Researcher: The target is adhesin from Neisseria, possibly a single domain of it.

Target sequence: MIAACATHIPASGFYADESYAKRSEGYDWVGIDIAQIDREHYRVTVNSRSDTNRPTCSGNFTARVVGRDTLQVDSEQGPFQLVFGKDSLTIDSEEDDRILYYFCRGGASLIGEYHKFR
Starting nanobody: QVQLVESGGRLVQTGGSLRLSCAASGDLSSVSRYGWFRQAPGKEREFVAAINLAKGKTYYADSVAGRFTISRDNAKNTVALQMNSLKPEDTAIYYCAAFLRGLAGASAKYWGQGTQVTVSS

Predicted structure:
């Protein structure tokens, strides 16, 4: 445990849904890249399968640290949170689940638990 | 595994009302949310409404807010969509969907076969 301002959020990582492991079989997937910008900010990038013309989900955000294990994205559609576990992150919105459907197509959403791959 | 069966779609006149029902069966213990989506001819499937079971909250696309209401009826495992003040733009196949706790993004979701709603001018 380092100083009180320390977080339990990795400086970088890639987290993906369960389908990512089957991407070579043609399954659609959503992945979340994080990269620390400074002590209080992260770049959060939403990636998905893009071998078609239209990605299932997409987004590129600046997030701020709001807790030891939590980032908040203040998107143009409203706020949502990334909560980190040991080898996972969970995306949810305290305010409005609808925000998490906005960045996706075809009934997909950002909602849920993503597992670390890197 | 989850099975979803929609019913209630039919032809209605502009300004009319219609109630869709979705019967859910199978292993529902991991379902965290139900939603209604729709797909008009030549368009992508779009979000209509969702109910978050854990939070007890409902959410609506802007195009239907104030006109549509998602609910779970008194019988467990049934999700309804009450549609009022229907417009020709609401014409679509309506799909019920179930989202599982612990899965994310484009991971497994269960879909019904859809029910056709047609709103005549």
């Amino acid at each position: 445990m380092i100083a009180a301002c320390a977080t339990h959020i990795p400086a970088s990582g890639f987290y993906a849904d369960e389908s990512y492991a089957k991407r070579s079989e043609g399954y659609d997937w959503v992945g979340i890249d994080i990269a620390q910008i400074d002590r209080e900010h992260y770049r959060v990038t939403v990636n998905s399968r893009s071998d078609t013309n239209r990605p299932t989900c997409s987004g590129n955000f600046t997030a701020r640290v709001v807790g030891r294990d939590t980032l908040q994205v203040d998107s143009e559609q409203g706020p949502f949170q990334l909560v980190f576990g040991k080898d996972s992150l969970t995306i949810d919105s305290e305010e409005d689940d609808r925000i998490l459907y906005y960045f996706c197509r075809g009934g997909a959403s950002l909602i849920g638990e993503y597992h670390k791959f890197r | 595994q989850v099975q979803l069966v929609e019913s209630g779609g039919r032809l209605v006149q502009t300004g009319g009302s219609l109630r869709l029902s979705c019967a859910a069966s199978g292993d529902l213990s991991s379902v965290s949310r139900y939603g209604w989506f729709r797909q008009a001819p030549g368009k992508e499937r779009e979000f209509v409404a969702a109910i978050n079971l854990a939070k007890g909250k409902t959410y609506y696309a802007d195009s239907v807010a104030g006109r549509f209401t998602i609910s779970r009826d008194n019988a467990k495992n049934t999700v309804a969509l009450q549609m009022n003040s229907l417009k020709p733009e609401d014409t679509a196949i309506y799909y019920c969907a179930a989202f599982l706790r612990g899965l994310a993004g484009a991971s497994a979701k269960y879909w019904g076969q859809g029910t056709q709603v047609t709103v005549s001018s």

No one has measured how tightly any of these designs bind; the structures and the outcomes alike are computed. In the first trial, is binding lost with S to T at position 107, in CDR3?

Modeller: Yes, predicted binding declines, so the starting design stays the reference. Counting straight along each chain, the binder's S107 sits against the target's D17. Its backbone hydrogen-bonds to D17 and its side chain to the backbone of E18. T107 has no pose reliable enough to read, so its contacts can't be compared. Threonine keeps the hydroxyl but adds a methyl group, and that extra bulk may be unwelcome here.

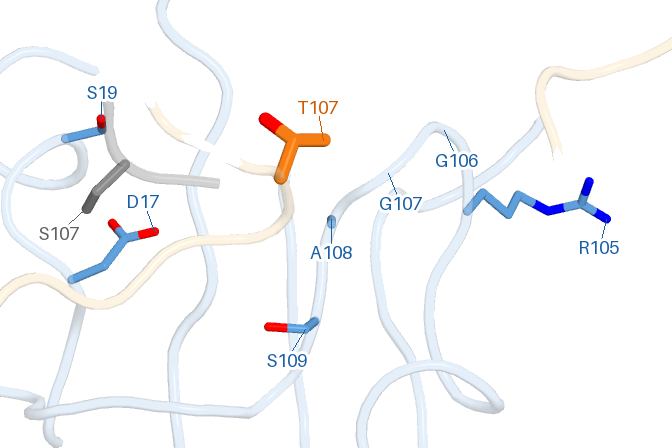
S to T at position 107, near the target's D17 and S19, with the old side chain in gray, the new one in orange and the target's residues in blue. The close-ups each come from a single predicted structure, whose polar contacts are dashed; the discussion ignores those that don't recur across predictions.

Researcher: The next trial pairs K to R at position 55, in CDR2, with F to W at position 99, in CDR3. Does the pair improve the affinity of this binder for the target?

Modeller: No, the predicted affinity drops, and the reference is unchanged. In the reference, K55 forms salt bridges with the target's D92 and D97 and hydrogen-bonds to the backbone of S93, while F99 stacks against Y101. Neither new side chain is placed dependably. R55 keeps the positive charge, so charge alone doesn't account for the drop. Both new side chains are larger, which may matter, but the trial can't say which one does the harm.

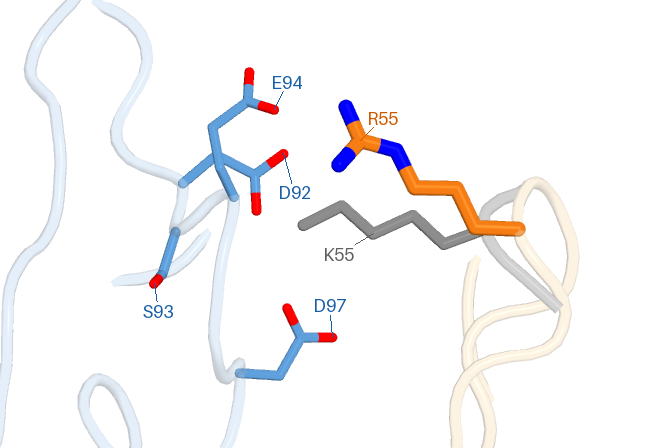
K to R at position 55, beside the target's D92, S93, E94 and D97.

Researcher: Identify the impact on binding strength of K to L at position 55 together with G to L at position 105, in CDR3.

Modeller: Predicted binding strength decreases, and the reference stands. K55 has the acidic partners just described, and leucine can't form salt bridges with them. G105 only grazes the target, near D17, V30, A108, S109, I111 and Y114, and leucine is much bulkier than glycine. Either change could plausibly hurt. With no trustworthy placement for the new residues, the blame can't be divided.

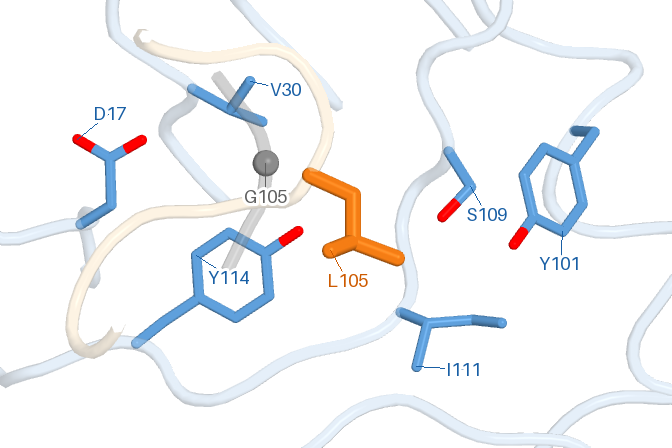
G to L at position 105, near the target's D17, V30, I111 and Y114.

Researcher: Is binding lost with L to D at position 103, in CDR3?

Modeller: Yes, binding is predicted to weaken, so L103 stays. It rests against the target's E18. The model gives no dependable contacts for D103, but aspartate would bring a negative charge towards a glutamate, and repulsion is a likely reason.

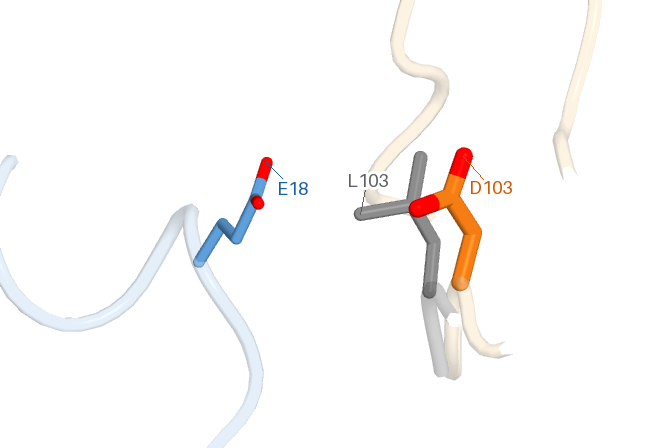
L to D at position 103, facing the target's E18.

Researcher: I'd like to know whether F to Y at position 99 improves the affinity.

Modeller: Yes, the predicted affinity improves, and Y99 is carried into the new reference. The ring still lies against the target's Y101, as F99 did, and the side chain now also hydrogen-bonds to the backbone of G107. Elsewhere, the binder's R45 loses its hydrogen bond to the backbone of G106. The likely reason for the gain is that tyrosine keeps the aromatic contact and adds a polar one.

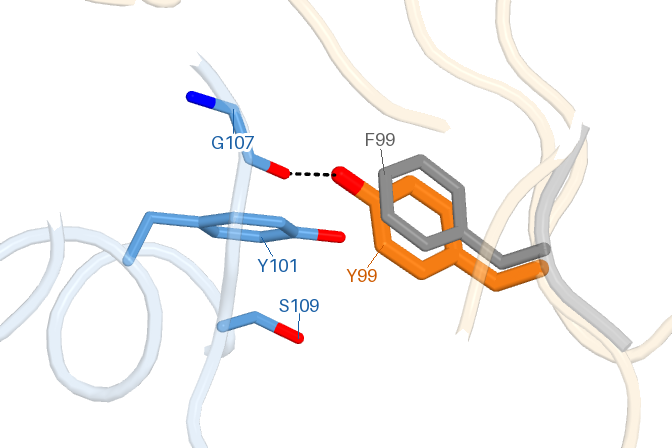
F to Y at position 99, with the target's Y101, G107 and S109.

Researcher: Back at position 103, identify the impact of L to V on binding strength.

Modeller: Predicted binding strength falls sharply, and the reference keeps L103. Valine is also hydrophobic but shorter, so it may reach E18 less well. That is only an inference, since V103 has no pose worth interpreting.

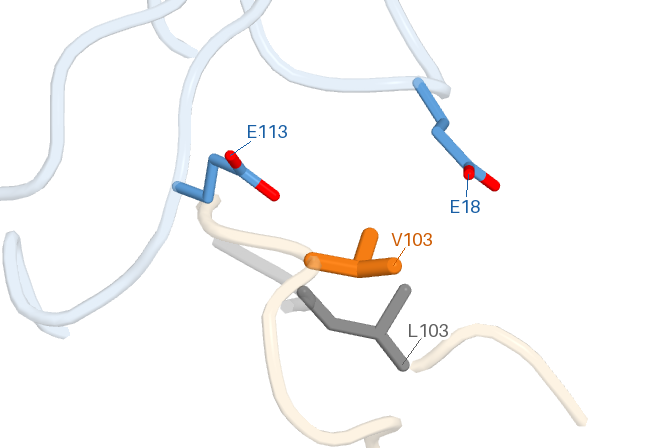
L to V at position 103, with the target's E18 and E113.

Researcher: Now two CDR3 substitutions together: A to P at position 106 and K to L at position 109. Is binding lost?

Modeller: No, it's predicted to be gained, and both substitutions join the reference. The contacts don't explain why. A106 had a backbone hydrogen bond to the target's D17 and touched D28 and W29; P106 keeps only the contact with D28. K109 lay against G107 and A108, and L109 meets them more lightly. The one listed gain is at the binder's R45, which now sits against G106. Neither substitution can be credited on its own.

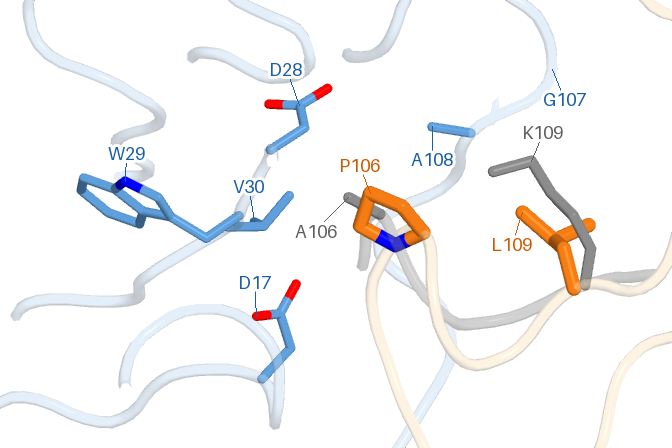
A to P at position 106 and K to L at position 109, near the target's D17, D28, W29, G107 and A108.

Researcher: Position 103 again, this time L to R. Does the affinity improve?

Modeller: Yes, the predicted affinity improves, and R103 enters the reference. L103 touched E18 and shared a backbone-to-backbone hydrogen bond with the target's E113. R103 keeps both contacts and adds a salt bridge with E18. The binder's R45 also regains its hydrogen bond to the backbone of G106. A long, positive side chain plausibly suits this acidic spot better than leucine, valine or aspartate.

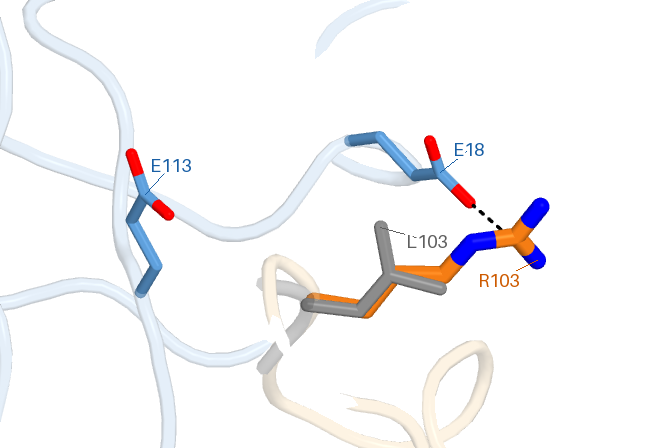
L to R at position 103, with the target's E18 and E113.

Researcher: Identify the impact of R to G at position 33, in CDR1.

Modeller: Predicted binding strength decreases by a large margin, so R33 remains. It forms salt bridges with the target's D92 and D97 and lies against I111. Glycine has no side chain to do either, which probably accounts for much of the loss, although the variant's own pose is too uncertain to read.

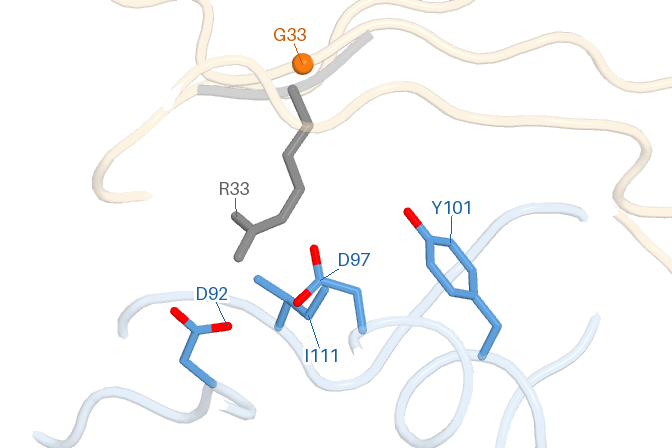
R to G at position 33, with the target's D92, D97, Y101 and I111.

Researcher: Is binding lost with N to Y at position 52, in CDR2?

Modeller: Yes, it's predicted to decline steeply, and N52 stays. This happens even though Y52 keeps the hydrogen bond to the target's D97, lies against that residue and adds a hydrogen bond to the backbone of S93. Around it, the binder's R33 and K55 both lose their salt bridges with D92, and R45 loses its hydrogen bond to G106. The larger side chain may disturb the charge pairing nearby, at a cost its own new contacts don't repay.

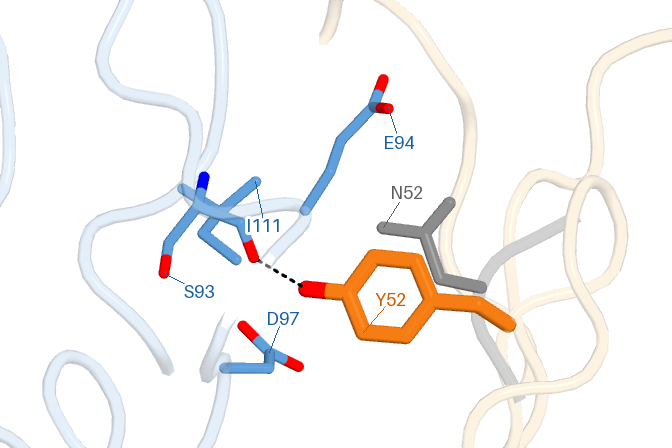
N to Y at position 52, with the target's S93, E94, D97 and I111.

Researcher: Does R to F at position 33 improve the affinity?

Modeller: No, the predicted affinity drops, and the reference still has R33. F33 gives up the salt bridges with D92 and D97 and settles against the target's L100 instead. A few contacts appear in CDR3, but the binder's F37 loses Y101 and R45 loses G106. Like glycine, phenylalanine carries no charge to answer the two aspartates, the likeliest reason for the drop.

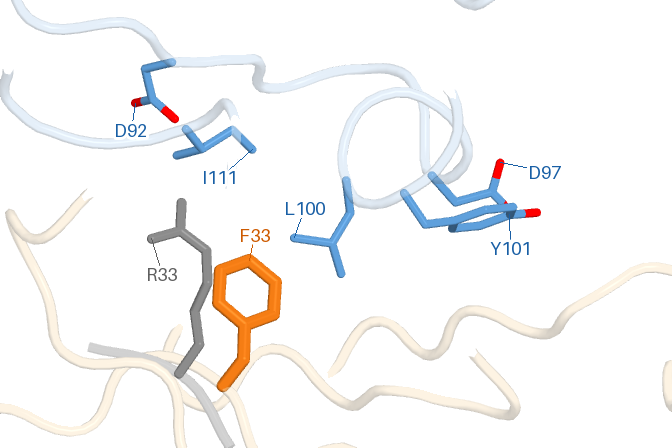
R to F at position 33, with the target's D92, D97, L100, Y101 and I111.

Researcher: Identify the impact of K to N at position 55 combined with G to D at position 105.

Modeller: Predicted binding strength decreases greatly, and neither substitution is kept. N55 would be polar but uncharged, so it couldn't replace K55's salt bridges with D92 and D97. D105 would put a negative charge near the target's D17. Both are plausible faults, but the poses are unreliable and the two effects can't be separated.

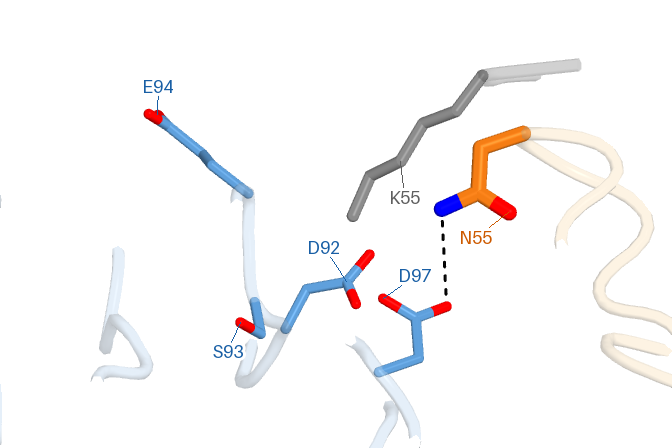
K to N at position 55, beside the target's D92, S93, E94 and D97.

Researcher: Is binding lost when A to T at position 50, in CDR2, is combined with Y to R at position 99?

Modeller: No, it's predicted to be gained, and both enter the reference. Position 50 makes only slight contact with the target's Y101 before and after. Y99 gives up Y101 and the backbone of G107; R99 instead hydrogen-bonds to S109 and to the backbone of I111, and lies against I111. The binder's E44 also rests against R105. Arginine's length and polarity may help it use this second set of partners, but the gain belongs to the pair.

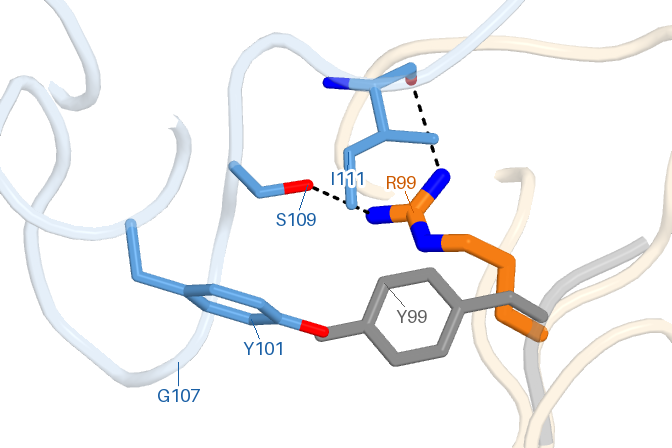
Y to R at position 99, with the target's Y101, G107, S109 and I111.

Researcher: Does Y to F at position 59, in CDR2, improve the affinity?

Modeller: No, the predicted affinity drops, so Y59 stays. The listed contacts don't show why: both side chains lie against the target's D96, D97 and R98. The substitution removes only a hydroxyl, which may matter in a way the contacts miss.

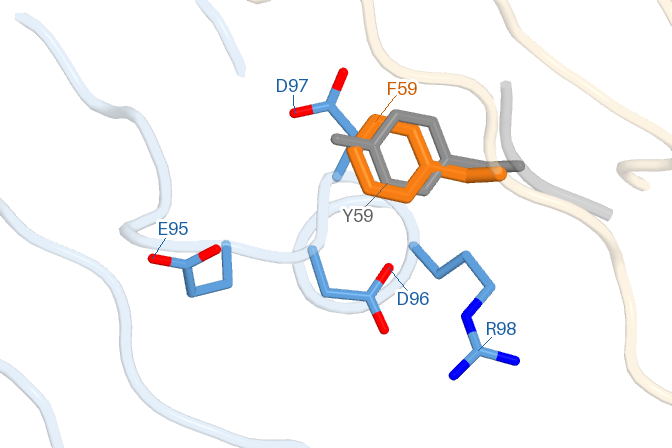
Y to F at position 59, with the target's E95, D96, D97 and R98.

Researcher: Identify the impact of A to I at position 54, also in CDR2.

Modeller: Predicted binding strength is about the same, and the reference keeps A54. Neither side chain has a lasting contact with the target, which fits the lack of any clear effect.

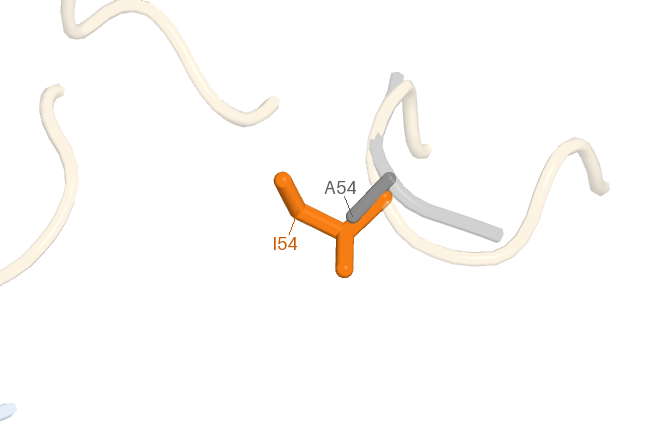
A to I at position 54, with no target residue close enough to be drawn.

Researcher: Last, S to G at position 30, in CDR1, with R to Y at position 99. Is binding lost?

Modeller: Yes, it's predicted to decline a great deal, and the reference holds. Position 30 has no steady target contact in either form. Y99 keeps the hydrogen bond to the backbone of I111 and the contact with that residue, but loses the hydrogen bond to S109. That loss may contribute, though it seems small for so large a drop, and the two substitutions weren't tried apart.

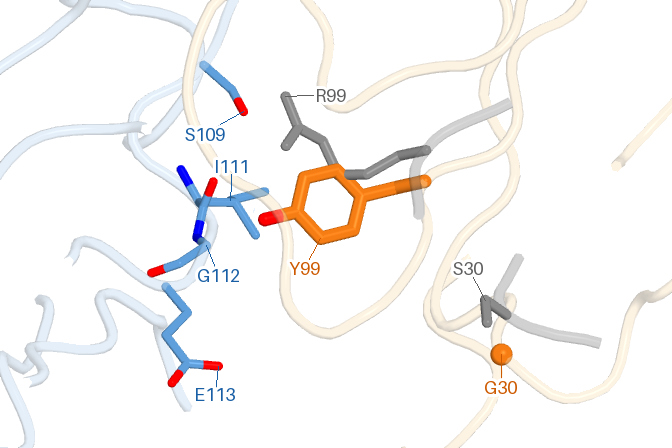
S to G at position 30 and R to Y at position 99, near the target's S109, I111, G112 and E113.

Researcher: Which design is the overall best, and what does it carry?

Modeller: It's the reference left by the trial of T50 with R99, and it's predicted to bind far better than the start. It carries T50, R99, R103, P106 and L109.

Final sequence: QVQLVESGGRLVQTGGSLRLSCAASGDLSSVSRYGWFRQAPGKEREFVATINLAKGKTYYADSVAGRFTISRDNAKNTVALQMNSLKPEDTAIYYCAARLRGRAGPSALYWGQGTQVTVSS

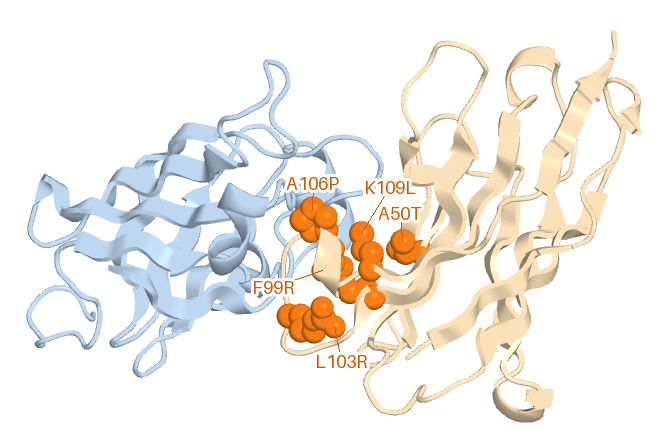
The whole final complex, with the target in pale blue, the binder in pale orange and the side chains that differ from the start as orange spheres.

Researcher: What, then, does this target want from a binder?

Modeller: The predictions favor positive charge facing the acidic patch at D92 and D97. Arginine at position 33 is the clearest case, since both uncharged replacements lose. Lysine at 55 looks similar, but every substitution there came with another, and even arginine fared worse in its pair. Between them, position 52 favors compact asparagine over bulky tyrosine, and position 59 favors tyrosine over phenylalanine.

Near E18, position 103 favors a long, positive side chain; avoid aspartate, and don't shorten leucine to valine. One caution is that the final model no longer lists the salt bridge from R103 to E18, only the backbone bond to E113, so that explanation is tentative.

Position 99 favors side chains that combine reach with hydrogen bonding. Tyrosine beats phenylalanine on its own, while the case for arginine over tyrosine rests on paired substitutions. At 107, keep the small serine. At 105, glycine is the cautious choice, because leucine and aspartate appeared only in losing pairs. Proline at 106 and leucine at 109 are favored together, for reasons the contacts don't reveal. Position 54 seems free to vary, at least between alanine and isoleucine.